Student: The target is a DUF4198 domain-containing protein from Gimesia: MVDESQSVEITGVVKLDGKPLTDAQVSFLPADGDALVGTAMTMTDSQGKYTVAVNAPREYKVNVDRMMNGGPNPKLKEYQGEETPLKADVSDANKSFDFDLKSAQ
The starting nanobody, numbered sequentially along its chain, is: QVQLVESGGGLVQAGGSLRLSCAASGNIPSNPNMGWYRQTPGSQRELVATILSRNGRFAGNTNYVDSVKGRFTISGDNAKNTVYLQMSSLKPEDTAVYYCNLFAVDLPTFRPIYYWGQGTQVTVSS

Predicted structure:
Amino acid sequence: MVDESQSVEITGVVKLDGKPLTDAQVSFLPADGDALVGTAMTMTDSQGKYTVAVNAPREYKVNVDRMMNGGPNPKLKEYQGEETPLKADVSDANKSFDFDLKSAQ
Amino acid sequence: QVQLVESGGGLVQAGGSLRLSCAASGNIPSNPNMGWYRQTPGSQRELVATILSRNGRFAGNTNYVDSVKGRFTISGDNAKNTVYLQMSSLKPEDTAVYYCNLFAVDLPTFRPIYYWGQGTQVTVSS
Repeated sequence: MVDESQSVEITGVVKLDGKPLTDAQVSFLPADGDALVGTAMTMTDSQGKYTVAVNAPREYKVNVDRMMNGGPNPKLKEYQGEETPLKADVSDANKSFDFDLKSAQ
Repeated sequence: QVQLVESGGGLVQAGGSLRLSCAASGNIPSNPNMGWYRQTPGSQRELVATILSRNGRFAGNTNYVDSVKGRFTISGDNAKNTVYLQMSSLKPEDTAVYYCNLFAVDLPTFRPIYYWGQGTQVTVSS
């Protein structure tokens, strides 16, 4: 039987406090299944842009981190974990996702 | 925990080549991403190259800092949990300590995790 799942390329821009967030890890974690299957990660460029191939159609929770002092960035704590408010509902019609983030206090 | 061991650094003339290796061992995450960073004295550690995993394998998703594009190639060997940095057309400005890094999202917590090697010196003489 033909496998109907497919990989689609998504793009977007990540900002932190209004500025492009460079060299950041952006992780797409399947919202409704085993996270071992279908998890994808990408990194942002110098303009805060990312491109990543993900399985679709599928809903993802999104984590963002930009390493600080060799480890997780405290300013991004709200976007690091299962309680992340970031989501991407990926389909052939919905392949662009921008994330405007705010520093944690 | 995860241990990272770099090798392959050394002294080379400008225009020459080196191949760095980084072997990961221990309790390695199921989707490990790996990369190389470099640091000169008085500066922050900067990204050189990354290779990302997809479905437990290095998938050819690579990223490079602009200054090394076309000269450096990162690759992985899944059977050995090892990544390589092939460095060609080396320049004196490539002189630095090169650190291997392993990064992933911890699946039980969805938190970023990072591991670092000890670093290997690369010196490019003019």

Tutor: Every structure and binding effect here is a model's prediction, presumably reasonable but never measured.

Student: The binder's P112, in CDR3, rests against target D65, P72 and Q80. How would you characterise the impact of P112->K on the bound state?

Tutor: It is predicted to be greatly destabilised. Lysine hydrogen-bonds to target Q80, but the proline's packing goes and the pose shifts. That compact ring probably both fits the site and braces the loop.

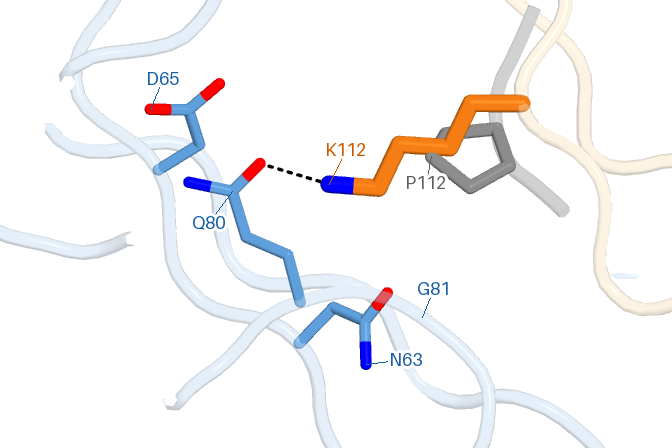
P112->K near target D65 and Q80, with the old side chain overlaid in gray, the new one orange and target residues blue. Only one of the repeated predictions is pictured each time, with dashes for its possible hydrogen bonds; the description keeps to bonds found in a majority of the models.

Student: Binder T50 touches target M43, and F103 touches Q25 and M41. Binder Y114 hydrogen-bonds to target Q25 and D65 and lies against M67, G71 and P72. Which way does binding move with T50->F, F103->E and Y114->F?

Tutor: Sharply downward in the prediction, with no reliable pose. This mutant alone cannot tell us which mutation is responsible.

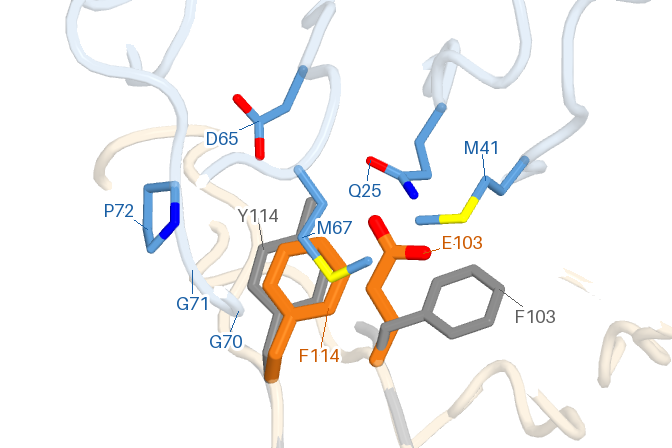
Y114->F and F103->E on the earlier pose, near target Q25, M41 and D65.

Student: Binder A104 has no stable contact, while L107 meets the target's helical A35 and L36. Should the combination A104->K, L107->N and Y114->F be avoided?

Tutor: Yes, predicted binding collapses and the model cannot place the binder with confidence. Both triple mutants contain Y114->F, making it a suspect.

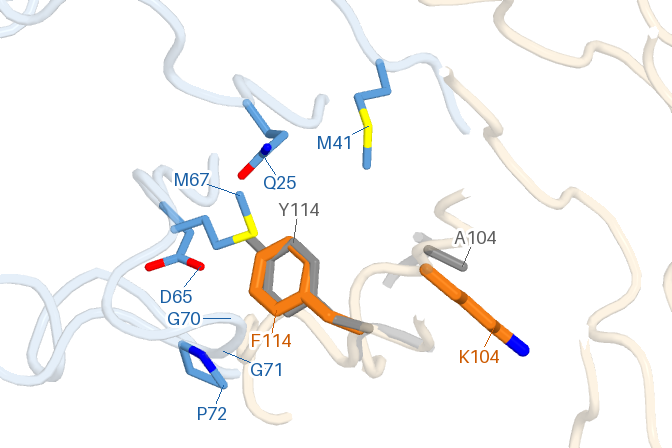
Y114->F and A104->K on the earlier pose, near target Q25, M41 and D65.

Student: Would F103->I, replacing the ring against target Q25 and M41, beat the working design?

Tutor: Probably not; it is predicted to fall short. Isoleucine keeps Q25 but loses M41, suggesting that it takes a broader side chain to span both.

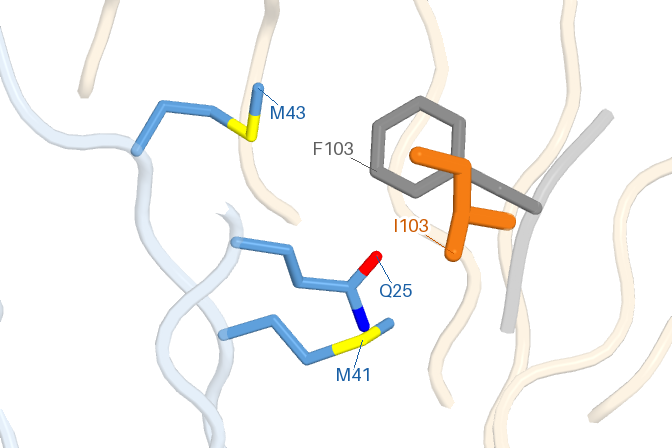
F103->I beside target Q25, M41 and M43.

Student: Binder V105 touches target L29, T109 grazes G81 and E82, and A104 has no lasting partner. What do A104->M, V105->Y and T109->Y do to the bound state?

Tutor: They destabilise it in the model. Y105 hydrogen-bonds to target S27, Y109 makes a backbone bond with E82, and M104 finds no partner. However, binder F103 loses target Q25 and R111 loses its bond to Q80, so the additions may disturb the loop's fit.

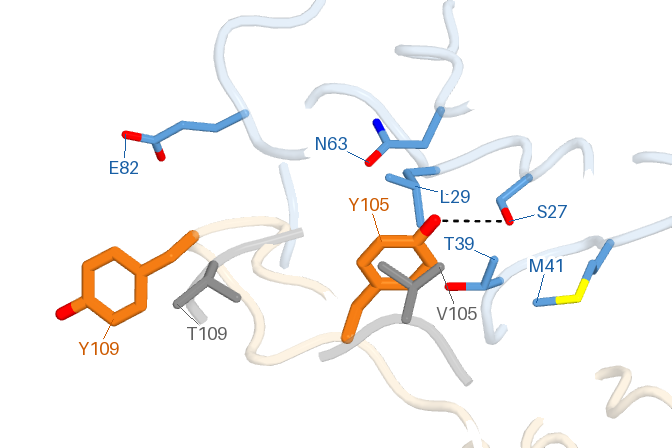
V105->Y and T109->Y near target S27, L29, N63 and E82.

Student: Which way does binding go with Y114->F alone, removing the hydroxyl that bonds to target Q25 and D65?

Tutor: Far downward, the model predicts, with no dependable pose. The hydroxyl appears essential, and its loss could suffice to explain both triple mutants containing this mutation.

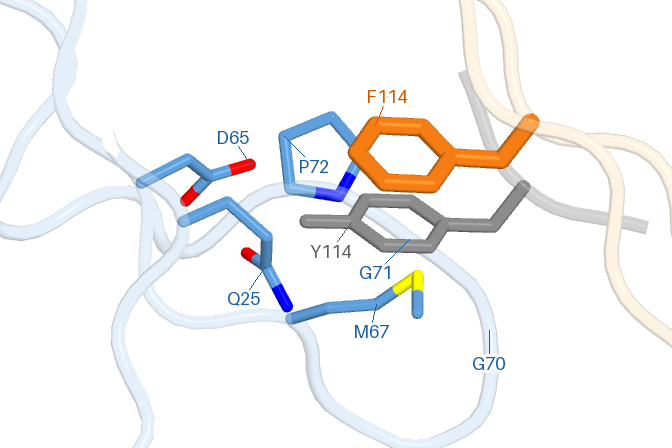
Y114->F beside target Q25, D65 and M67.

Student: Binder N31 skims target L36 and T39, L52 touches T42, and P112 sits against D65, P72 and Q80. Should N31->D with L52->K and P112->W be avoided?

Tutor: Yes, expected binding drops steeply. D31 has no steady partner, K52 bonds to the backbone of target M41, and W112 abandons P72 and Q80 for a patch including Q25, S27 and M41. Losing the proline may again matter, though it isn't isolated here.

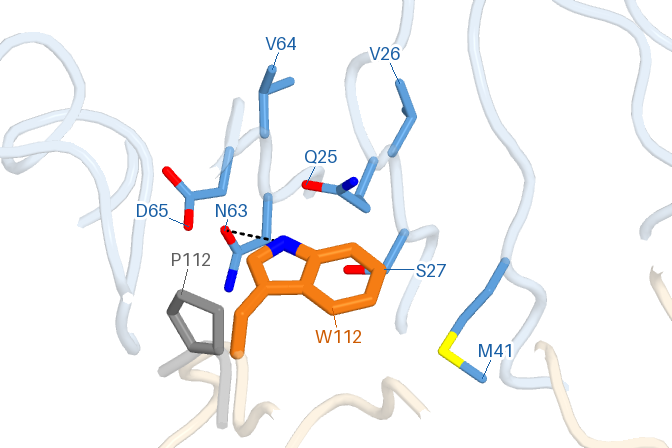
P112->W near target Q25, S27, M41 and D65.

Student: Binder R54, in CDR2, hydrogen-bonds to target N55 and the A53 backbone, while N31 and A104 contribute little contact. Would N31->R, R54->L and A104->G beat the working design?

Tutor: Probably not; they are predicted to be about even. R31 bonds to the backbone of target V37, L54 loses the arginine's bonds, and G104 brushes M41. Gains and losses may cancel, or all be minor.

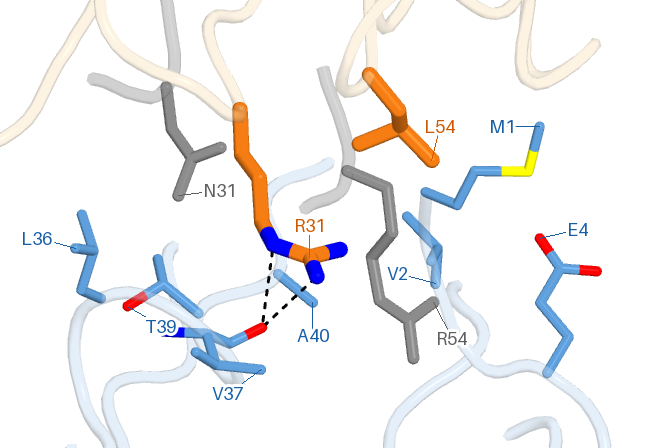
N31->R and R54->L, with target L36, V37 and T39.

Student: Binder N55 only grazes target G38. How does N55->G affect the bound state?

Tutor: It is essentially unaltered in the prediction. Glycine just brushes target L36, so the asparagine probably contributes little.

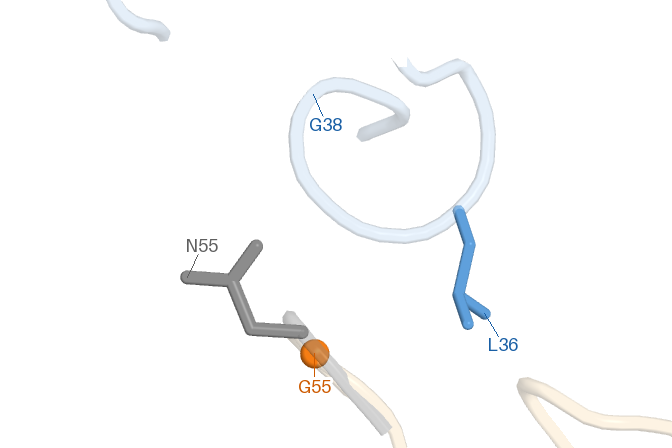
N55->G near target L36 and G38.

Student: Does V105->M, at the contact with target L29, move binding either way?

Tutor: No clear change is predicted. Methionine leans on target N63 instead, apparently an even trade.

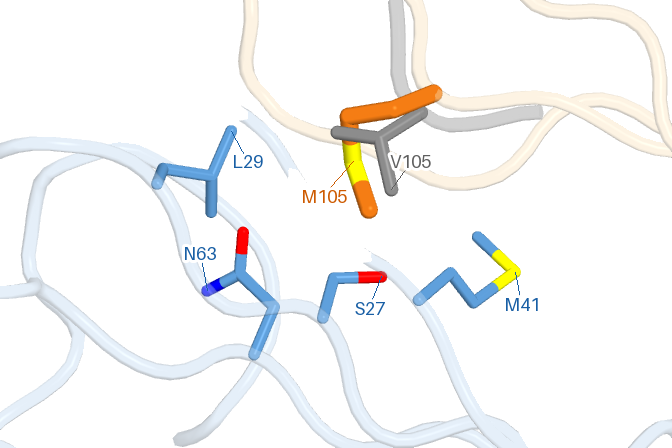
V105->M near target L29 and N63.

Student: Should L107->I, against target A35 and L36, be avoided?

Tutor: Not necessarily; it is modelled as neutral. Isoleucine keeps both contacts, so this nonpolar patch seems to accept either shape.

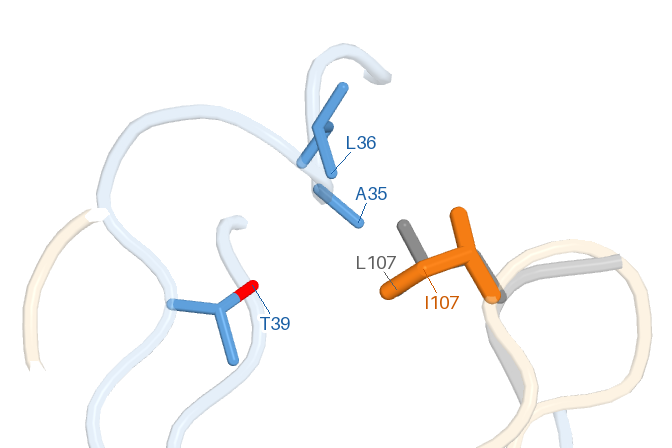
L107->I beside target A35 and L36.

Student: Would Y114->L, replacing the tyrosine between target Q25, D65 and P72, beat the working design?

Tutor: Probably not; it is predicted to fall far short, without a credible pose. Leucine offers nonpolar bulk but no hydrogen bond, which fits the phenylalanine result.

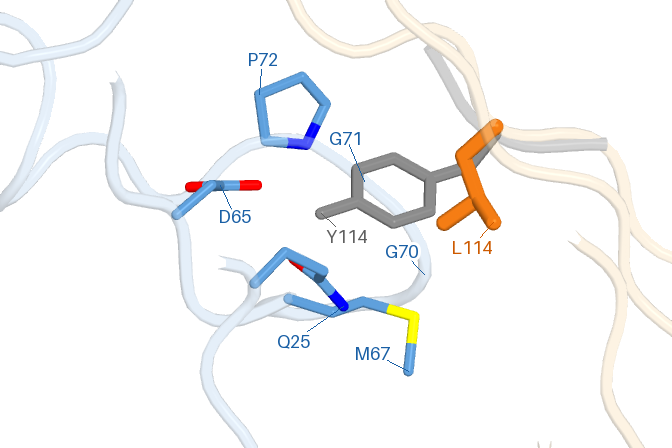
Y114->L on the earlier pose, near target Q25, D65 and P72.

Student: What does N55->Y, at that faint contact with target G38, do to the bound state?

Tutor: The model finds it stabilised, and this mutant becomes the working design. The tyrosine lies against the target's own N55 and hydrogen-bonds to it, probably thanks to its longer reach. Binder Y114 also exchanges its bond to target Q25 for one to the M67 backbone, keeping D65.

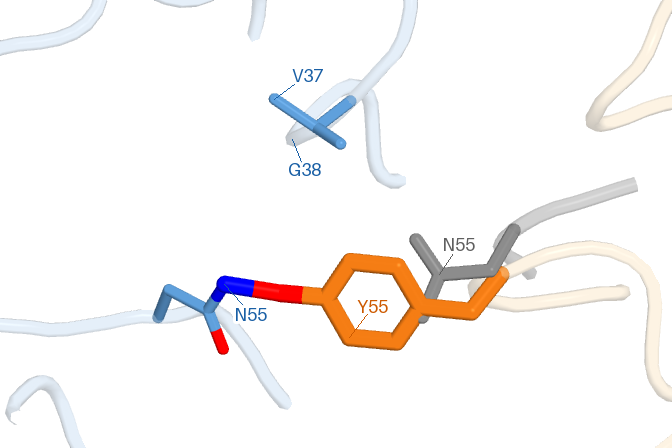
N55->Y near target V37, G38 and N55.

Student: Binder R54 now bonds to target S7, N55 and the A53 backbone. Which way does R54->D move binding?

Tutor: Neither way appreciably, by prediction. Aspartate holds no stable contact, so the arginine's bonds look dispensable, perhaps because water serves those groups equally well.

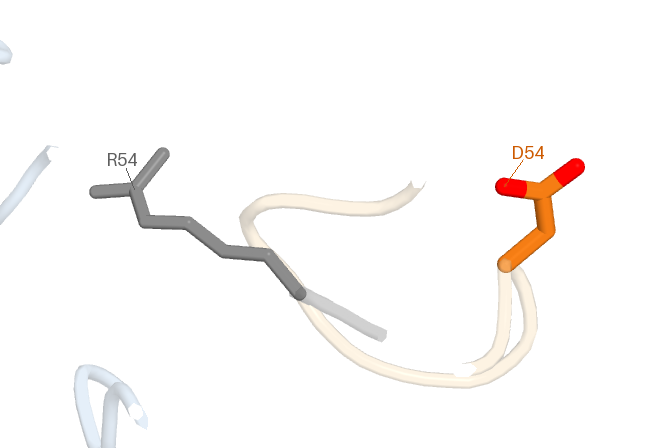
R54->D with the old binder overlaid and no target residue close enough to draw.

Student: Should Y114->T be avoided, given the tyrosine's bonds to target D65 and the M67 backbone?

Tutor: Yes, predicted binding plunges and no trustworthy pose emerges. Threonine has a hydroxyl, but presumably cannot reach those partners or replace the ring's packing.

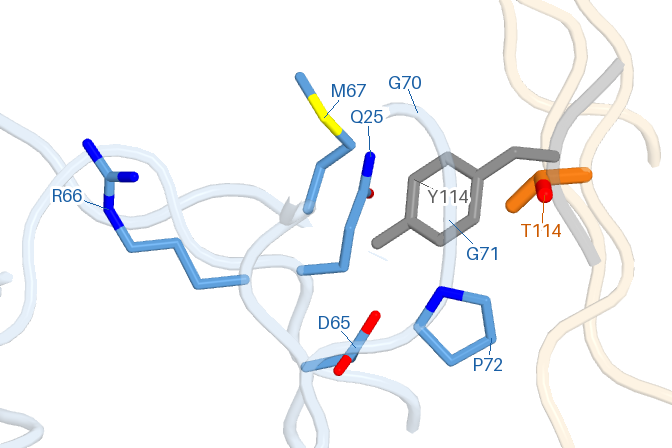
Y114->T on the earlier pose, near target D65, M67 and P72.

Student: Would F103->S, facing target Q25 and M41, beat the working design?

Tutor: Probably not; weaker binding is expected. Serine scarcely reaches either residue. As with isoleucine, the ring's broad coverage seems to be missed.

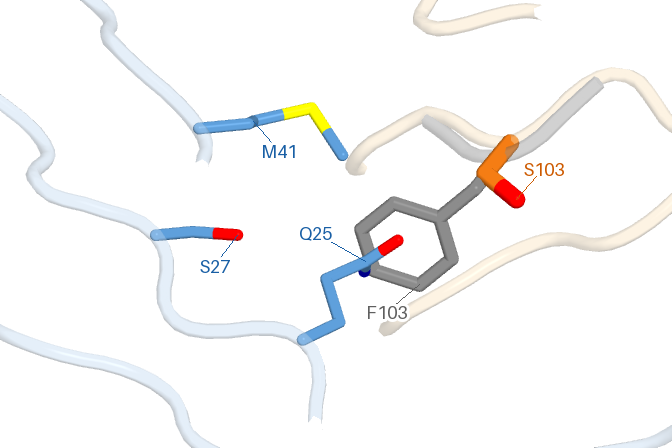
F103->S near target Q25 and M41.

Student: Binder N33, in CDR1, currently bonds to target Q25 and touches M41. How does N33->F affect the bound state?

Tutor: It is predicted to be stabilised, and this becomes the working design. The ring covers target M41, T42 and M43, a methionine-rich strand that likely favors a nonpolar partner. Binder Y114 regains its bond to target Q25, though Y55 loses its bond to target N55.

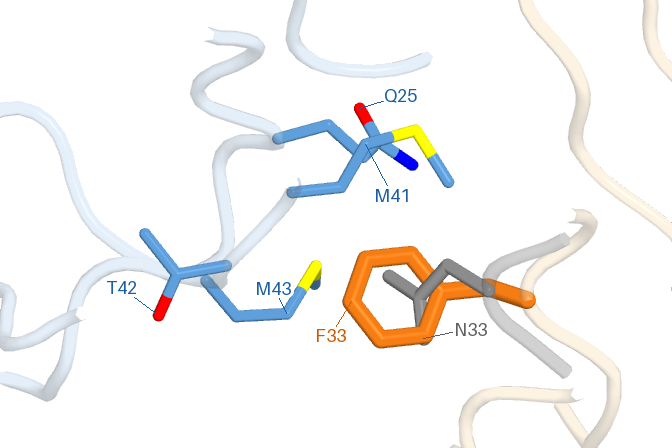
N33->F beside target M41, T42 and M43.

Student: Binder T109 now makes a backbone bond with target E82, F103 covers Q25 and M41, and Y114 bonds to Q25, D65 and M67. Where does binding go with F103->T, T109->Q and Y114->R?

Tutor: Steeply downward in the model, which finds no convincing pose. Losing the tyrosine is the likeliest cause, judging by its single mutants, and the change at 103 may add to it.

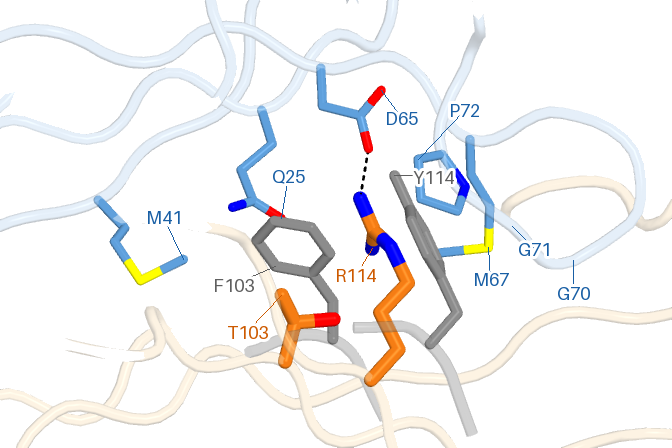
Y114->R and F103->T near target Q25, M41 and D65.

Student: Binder S30, P32 and P108 only brush target L36, M41 and E82, respectively. Should S30->I with P32->N and P108->R be avoided?

Tutor: No, predicted binding improves, and all three mutations join the working design. I30 settles against target L36, while N32 and R108 remain marginal contacts. Binder Y55 gains target V37, and L107 regains A35. Better nonpolar coverage of this helix is a plausible reason, but no single mutation can take the credit.

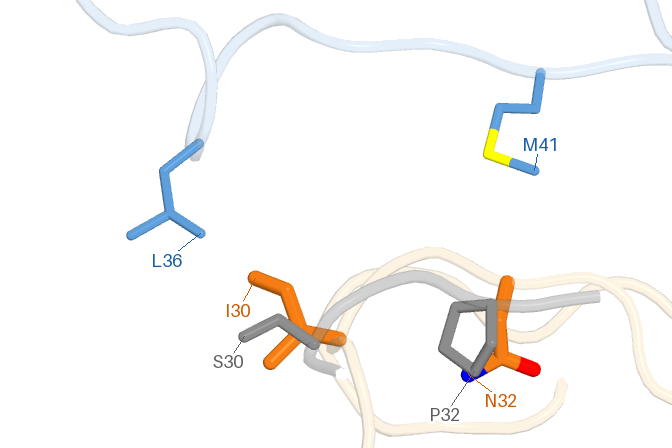
S30->I and P32->N near target L36 and M41.

Student: Which design is best overall?

Tutor: That one, carrying S30->I, P32->N, N33->F, N55->Y and P108->R. It has a confidently modelled interface and is predicted to bind far better than the start: QVQLVESGGGLVQAGGSLRLSCAASGNIPINNFMGWYRQTPGSQRELVATILSRYGRFAGNTNYVDSVKGRFTISGDNAKNTVYLQMSSLKPEDTAVYYCNLFAVDLRTFRPIYYWGQGTQVTVSS

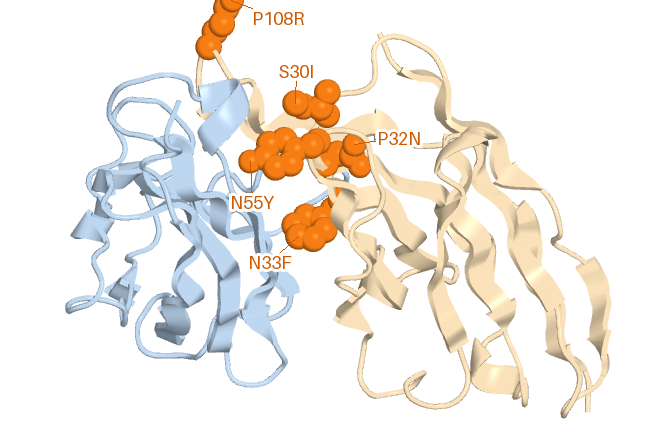
The final complex, with the target pale blue, the binder pale orange and side chains differing from the start as orange spheres.

Student: What does this target want from a binder?

Tutor: Above all, the predictions favor tyrosine at binder 114, its ring against target M67, G71 and P72 and its hydroxyl at D65. They also favor proline at 112 and phenylalanine at 103, spanning target Q25 and M41. Binder F110 and W116 keep contacts with target loops, though neither is tested by mutation.

The predicted gains come from larger side chains beside that core: phenylalanine at binder 33 over target M41 to M43, tyrosine at 55, which ends up against V37, and possibly isoleucine at 30 against L36. Binder 54 is permissive, 105 accepts valine or methionine, and 107 accepts leucine or isoleucine. The predictions argue against replacing Y114 or P112, shrinking F103, or assuming that an extra hydrogen bond means tighter binding.